# Fitting a nanobody to the helical surface of cgi121

A tyrosine just short of the C-terminus marks this site on cgi121, a subunit of the EKC/KEOPS complex from Schizosaccharomyces pombe. It sits in a loop, while most of the site is helical and mixes charged side chains with hydrophobic ones.

Target sequence: MILPLFPETQVHVFVYENVSNCAAIHEQLISQNPIYDYAFLDAATILYKKQVYSAIIRALEDRRDEQMKTKTIHSEVILSLSPKTEISSAFRQFSMTKKSKNIVVVKIDSKLTEEEEFERLDKLVEGNRVEFSDEELQKLIDFKVLKKNYKLDPSTLENPLASILSSIALRGYS

Starting nanobody: DVQLVESGGGLVQAGGSLRLSCAASGFTFSAYAMYWGRQAPGKGREWVSGITWRGKITLYASSVKGRFTISRDNAKNTLYLQMNNLKPEDTALYYCAAGMFGFSTDFSEYEYWGQGTQVTVSS

The predicted pose of the binder on its target:
């Protein structure tokens, strides 16, 4: 997908459920294997497509402005999901872990079509691909985790999307 | 409640300049990406320009790139469009829009719209 505000940047987002090899993927990420150059997110933390896209837009905005806080654009996406500026908190809260069961995988600066990128990714992830949609994400979310990560309270429960997107947009600038 | 109020339109000769303003109230302006659209007589709506939450990234329709400059002042809750080297085909009703979601040129994704300000460019 091409984001209109970033016409030179191709982005792909994949969702996998029932992933059996998160521990193996996690070891490859720690060893910085370039084949695993994606953002691996725990799907328990993601409720909306717009949540993921807003984090991507923020990461790309910070890269263009030379304001990135992490070493890669994919790690910057993970940071950009967080309402807080502290890097290790963001990774602890949003990254796939060895115990994750469902994941959202982001590829930025792809030179491949969605189907070609999927073919590469499917060799790495042992799980079932589902559609990247709000319907599928709602089946995988942990609402207790979501509420904790974004400090949602009764005043924000009517429209959690607006509160979440505002947190992503305003972090470090409010 | 929510208001977007455009101003700065008018009659101008070809080659001239205008600066449009869009004053926003009733929402957290800095949490929204902002956009300009226009509608010429007898034509559909045309997307003109967009700007991200902090104003760091801008995008323009090819028909206006290099002539128009979008900007925002989050302290004043105001969006701007500087229009230079105006042409008769720029004649339209110009309106601002706000989208919480900062990556769309799709008008259906925008939450709030202004009433518009008329720009008329005489040849």
């Amino acid at each position: 997908m091409i984001l209109p505000l970033f016409p030179e940047t191709q982005v792909h987002v994949f969702v996998y459920e029932n992933v059996s090899n998160c521990a193996a993927i996690h070891e490859q990420l720690i060893s910085q294997n370039p084949i695993y150059d994606y953002a691996f997110l725990d799907a328990a933390t993601i409720l909306y497509k717009k949540q993921v896209y807003s984090a991507i837009i923020r990461a790309l905005e910070d890269r263009r402005d030379e304001q990135m806080k992490t070493k890669t654009i994919h790690s910057e996406v993970i940071l950009s999901l967080s309402p807080k500026t502290e890097i290790s908190s963001a990774f602890r809260q949003f990254s796939m872990t060895k115990k994750s069961k469902n994941i959202v995988v982001v590829k930025i600066d792809s030179k491949l079509t969605e189907e070609e990128e999927f073919e590469r990714l499917d060799k790495l992830v042992e799980g079932n691909r589902v559609e990247f949609s709000d319907e599928e994400l709602q089946k995988l979310i942990d609402f207790k985790v979501l509420k904790k990560n974004y400090k949602l309270d009764p005043s924000t429960l009517e429209n959690p999307l607006a509160s979440i997107l505002s947190s992503i947009a305003l972090r470090g600038y409010s | 409640d929510v208001q977007l109020v455009e101003s700065g339109g008018g009659l101008v000769q070809a080659g001239g300049s205008l600066r449009l303003s869009c004053a926003a109230s009733g929402f957290t302006f800095s949490a929204y990406a902002m956009y300009w659209g226009r509608q010429a007589p007898g034509k559909g709506r045309e997307w003109v320009s967009g700007i991200t939450w902090r104003g760091k990234i801008t995008l323009y329709a090819s028909s206006v790139k290099g002539r128009f400059t979008i900007s925002r002042d989050n302290a004043k809750n105001t969006l701007y469009l500087q229009m230079n080297n105006l042409k008769p085909e720029d004649t339209a009703l110009y309106y601002c829009a706000a989208g919480m979601f900062g990556f769309s040129t799709d008008f259906s994704e925008y939450e709030y719209w202004g009433q518009g300000t008329q720009v008329t460019v005489s040849s």

Every structure and binding effect here is computed rather than measured. Numbering runs sequentially along each chain, without an antibody scheme. Each round mutates the working design, meaning the best nanobody so far, and is compared with it.

## The middle of CDR3

Round 1 changes glycine 102 to alanine, and the resulting sequence is predicted to bind more tightly. The starting nanobody has no reliable placement on the target, whereas Ala102 can be located, just grazing target Leu5 and Ile57. Such light contact explains little, though alanine may help by restricting a flexible loop. This becomes the working design.

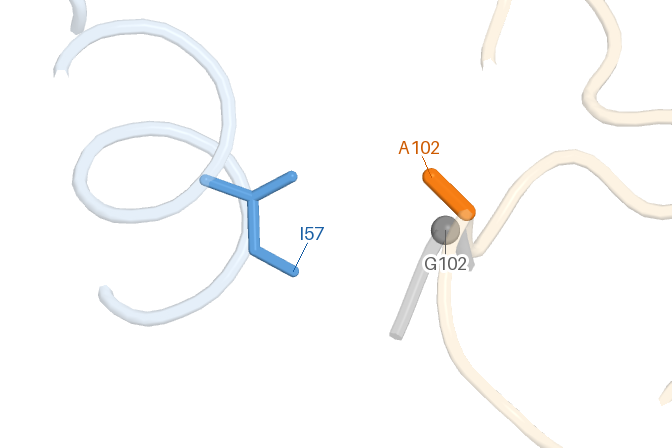
Glycine 102 to alanine near target Ile57, with the old residue in gray, the new one in orange and the target in blue. Throughout, dashed lines are the polar contacts of just the one model drawn; only those that persist from model to model count as bonds in the text.

## CDR2 and the acidic patch

With lysine 56 to glutamine in round 2, the binder is expected to bind far less tightly. Lys56 lies against target Glu61 and Asp65 and forms a salt bridge with the latter. The glutamine variant cannot be placed with confidence, which suggests that the positive charge helps anchor CDR2. Lysine stays.

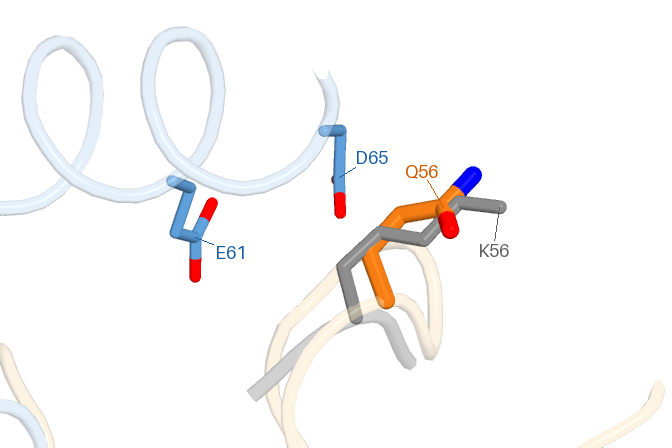
Lysine 56 to glutamine, with target Glu61 and Asp65.

## CDR1 and the target's C-terminal end

Round 3 tries serine 30 to histidine, and the calculation suggests much poorer binding. Ser30 only brushes target Leu170, so there is little contact to lose, yet the histidine variant has no dependable pose. The contacts do not explain why, and the mutation is dropped.

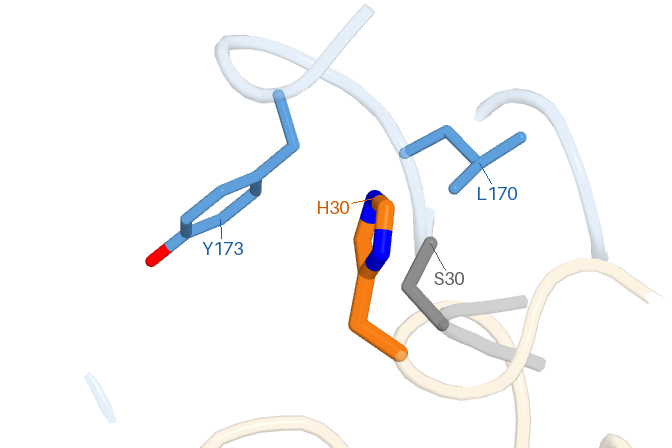
Serine 30 to histidine, with target Leu170 and Tyr173.

In round 4, predicted affinity after serine 30 to methionine comes out higher. Met30 rests against target Leu170 and Tyr173, the tyrosine near the terminus. Elsewhere, binder Trp53 gains packing with target Ser54, and binder Ala102 settles onto target Ile57. A flexible, nonpolar chain probably fits this hydrophobic patch better than short serine or histidine's polar ring. Met30 joins the working design.

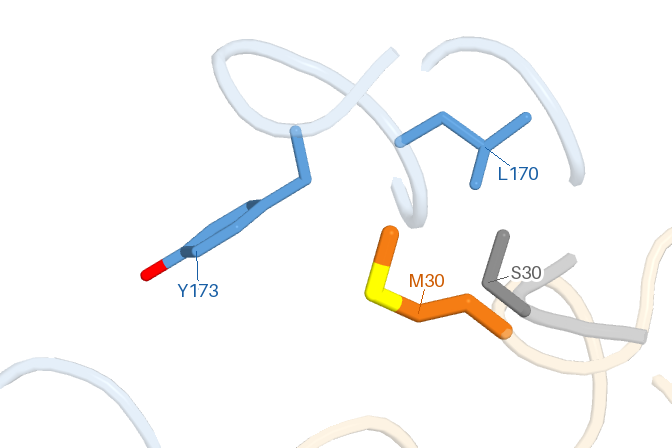
Serine 30 to methionine, with target Leu170 and Tyr173.

## Around the target's N-terminal loop

Round 5 takes the binder's isoleucine 57 to glycine in CDR2, giving a sequence predicted to bind more loosely. The isoleucine spans target Leu5, Phe6, Glu61 and Arg64, while glycine hardly reaches Leu5 and Glu61. Some contacts form elsewhere, but CDR1 loses packing with target Leu170 and Tyr173. Removing the side chain may leave a gap and let the nanobody shift. The working design is unchanged.

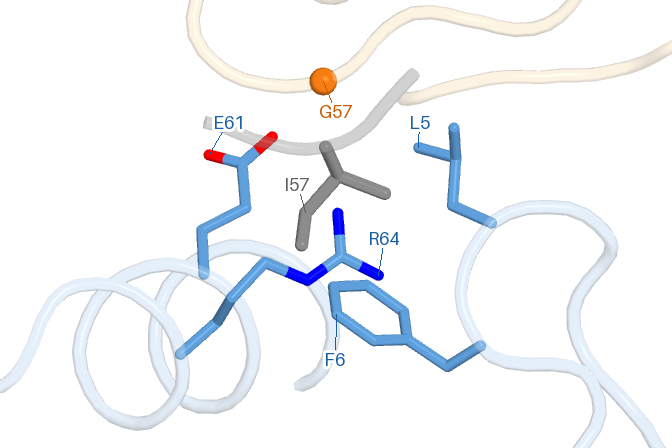
Binder isoleucine 57 to glycine, with target Leu5, Phe6, Glu61 and Arg64.

With phenylalanine 103 to valine in round 6, binding is expected to be far weaker. This CDR3 ring nestles among target Leu3, Pro4, Leu5, Tyr53 and Ile57, and the valine variant yields no trustworthy placement. Valine is hydrophobic too, but likely too short to fill the space between loop and helix. Phe103 is retained.

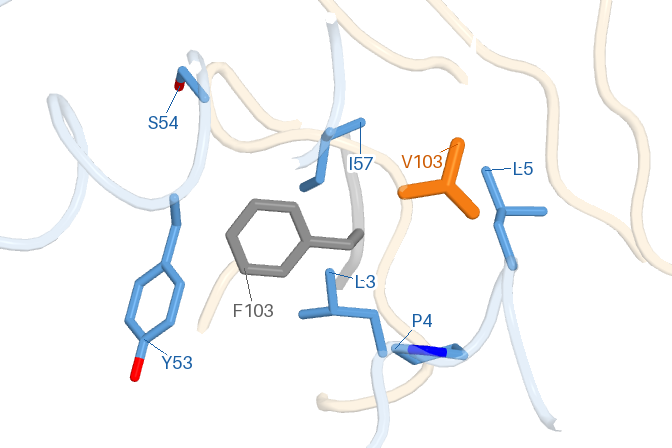
Phenylalanine 103 to valine, with target Leu3, Pro4, Leu5, Tyr53 and Ile57.

Modelling the binder's isoleucine 57 to tyrosine in round 7 suggests much poorer binding. Tyrosine keeps contact with target Leu5 and Arg64 and hydrogen bonds to Asp65, but gives up Phe6 and Glu61. Binder Thr52 and Trp53 gain contacts, while CDR1 loses the same packing as in round 5. The bulky ring may tilt the nanobody at CDR1's expense, and it is not kept.

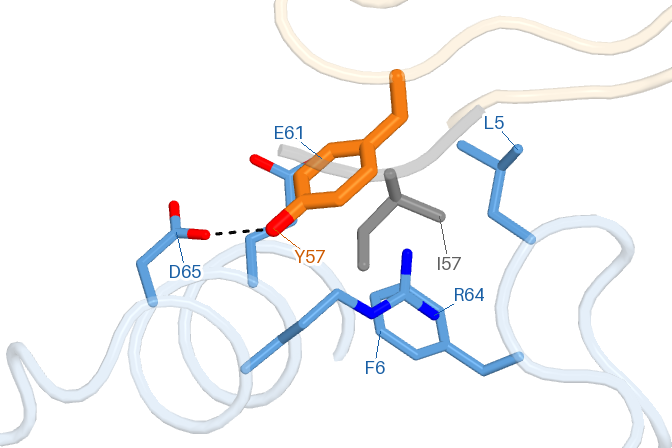
Binder isoleucine 57 to tyrosine, with target Leu5, Phe6, Glu61, Arg64 and Asp65.

In round 8, computed affinity after the binder's isoleucine 57 to serine turns out higher. Serine still meets target Leu5, and it hydrogen bonds to target Glu61 and Arg64, which isoleucine merely leaned on. Neighbouring binder Lys56 adds a salt bridge to target Asp62 and a backbone hydrogen bond with Arg64, although some packing is lost elsewhere.

Taken with glycine and tyrosine, this suggests that the position suits a compact polar group, able to engage charged neighbours without crowding them. Ser57 is carried forward.

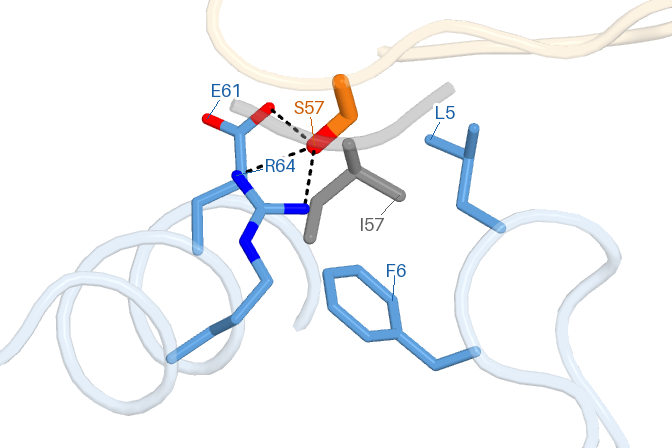
Binder isoleucine 57 to serine, with target Leu5, Phe6, Glu61 and Arg64.

## Across the helical face

Round 9 combines arginine 54 to tyrosine with lysine 56 to serine in CDR2, and this sequence is predicted to bind far more loosely. Binder Arg54 forms salt bridges with target Glu61 and Asp62, despite the like charge of target Arg58 nearby. Tyrosine lies against target Leu170 and Tyr173 instead. Binder Ser56 hydrogen bonds to target Glu61 but cannot replace lysine's salt bridges to Asp62 and Asp65.

Losing positive charge opposite an acidic patch is a plausible cause, though the shares of the two mutations cannot be separated. Neither is kept.

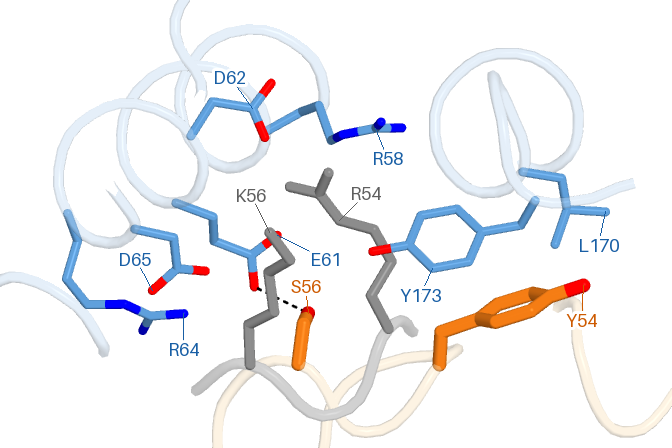
Arginine 54 to tyrosine and lysine 56 to serine, with target Arg58, Glu61, Asp62, Asp65, Leu170 and Tyr173.

With alanine 31 to asparagine in CDR1 and glutamate 109 to asparagine in CDR3, the round 10 binder is expected to bind much less tightly. Asn31 retains alanine's contact with target Ser166, adds a hydrogen bond to it and reaches target Leu170. Asn109 hydrogen bonds to target Lys50, where glutamate made a salt bridge. The cost could come from the lost charge pair or from extra bulk in CDR1, and both mutations are set aside.

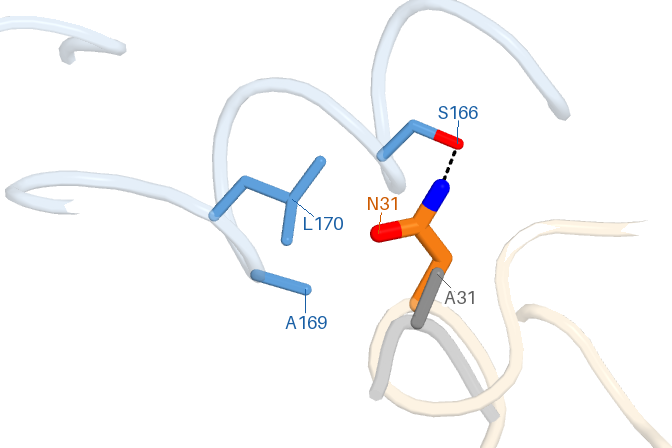
Alanine 31 to asparagine, with target Ser166, Ala169 and Leu170.

Round 11 pairs methionine 100 to isoleucine with glutamate 109 to aspartate, both in CDR3, and the calculation points to better binding. Ile100 keeps methionine's contacts with target Ala162 and Leu165 and adds Ser166. Asp109 preserves the salt bridge to target Lys50 on a shorter side chain. Meanwhile, binder Arg54 trades its Asp62 salt bridge and Arg58 packing on the target for contacts with Tyr173 and the Ala169 backbone.

Snugger packing with the charge intact may explain the gain, but neither mutation can be credited alone. Both enter the working design.

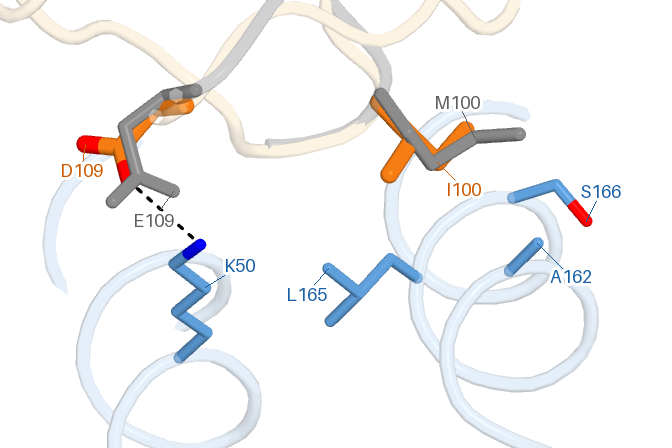
Methionine 100 to isoleucine and glutamate 109 to aspartate, with target Lys50, Ala162, Leu165 and Ser166.

In round 12, predicted affinity after lysine 56 to histidine and leucine 59 to tryptophan, both in CDR2, is far lower. His56 hydrogen bonds to target Asp65, but lysine's salt bridges and its bond to target Gln67 disappear. Trp59 presses on target Leu5, which leucine only skimmed, while binder Ala102 loses its packing. Histidine is mostly neutral, so the result fits a need for charge at position 56, although tryptophan may also contribute. The working design stays as it is.

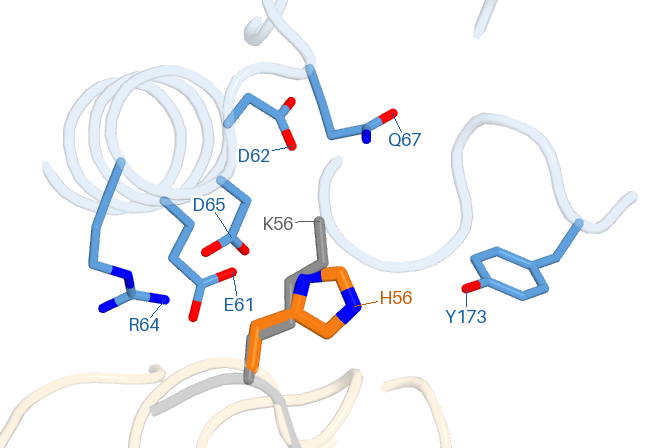
Lysine 56 to histidine, with target Glu61, Asp62, Arg64, Asp65 and Gln67.

## CDR3 beside target Lys50 and Tyr53

Round 13 changes phenylalanine 101 to glutamate, producing a sequence predicted to bind much more loosely. The ring covers target Lys50, Tyr53 and Ser54. Glutamate touches only Lys50 and forms no salt bridge with it, so it probably pays to shed water while replacing little of the packing. Phe101 stays.

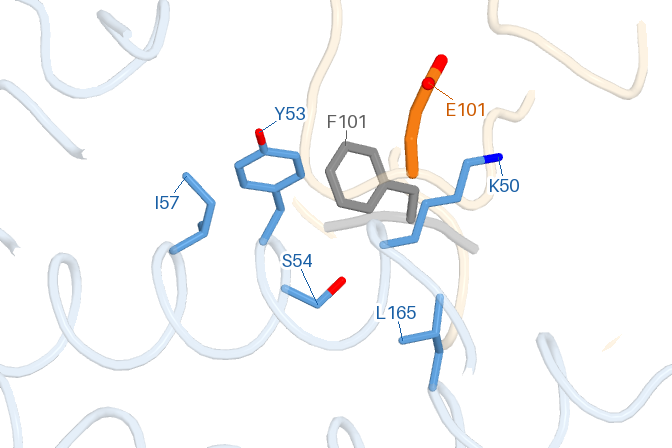
Phenylalanine 101 to glutamate, with target Lys50, Tyr53 and Ser54.

With phenylalanine 101 to glutamine in round 14, the binder is expected to hold far less tightly. Glutamine hydrogen bonds to target Ser54 and the Leu165 backbone and reaches Ala169, but it leaves target Lys50 and Tyr53. As with glutamate, CDR1 loses some packing. Since a neutral replacement also fares badly, loss of the ring is the likelier common cause. The mutation is not kept.

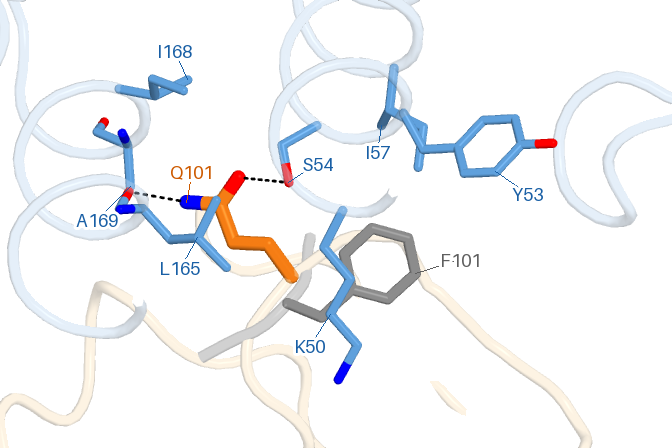
Phenylalanine 101 to glutamine, with target Lys50, Tyr53, Ser54, Leu165 and Ala169.

## The whole interface

The best design of the series carries Met30, Ser57, Ile100, Ala102 and Asp109. It is predicted to bind far better than the start, and its interface is modelled with confidence.

Final sequence: DVQLVESGGGLVQAGGSLRLSCAASGFTFMAYAMYWGRQAPGKGREWVSGITWRGKSTLYASSVKGRFTISRDNAKNTLYLQMNNLKPEDTALYYCAAGIFAFSTDFSDYEYWGQGTQVTVSS

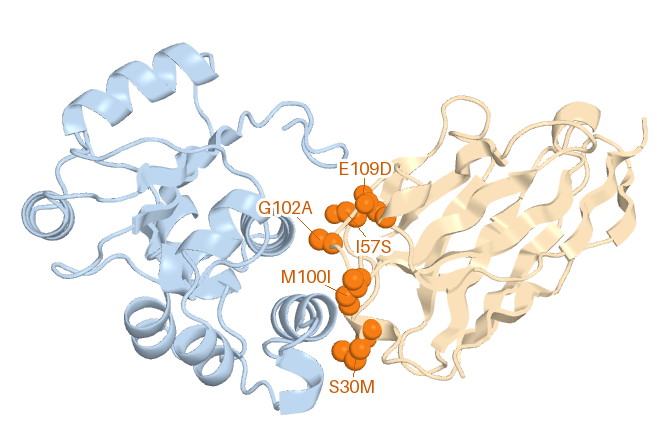
The final complex, with the target in pale blue, the binder in pale orange and side chains that differ from the start as orange spheres.

In CDR3, the predictions favor aromatic rings at 101, against target Lys50 and Tyr53, and at 103, beside target Leu5, with alanine between them. They also favor isoleucine at 100 together with aspartate at 109, which keeps a negative charge opposite target Lys50.

In CDR2, they favor lysine at 56 facing target Asp62 and Asp65, a small hydrogen-bonding residue at 57 and, less certainly, arginine at 54. CDR1 does best with a flexible hydrophobic side chain at 30, reaching target Leu170 and Tyr173.

The predictions argue against neutralizing the binder's salt-bridging residues, replacing either CDR3 ring with something small or polar, placing histidine at 30, or using glycine or tyrosine at 57. New hydrogen bonds appear to be poor compensation here for lost salt bridges or aromatic packing.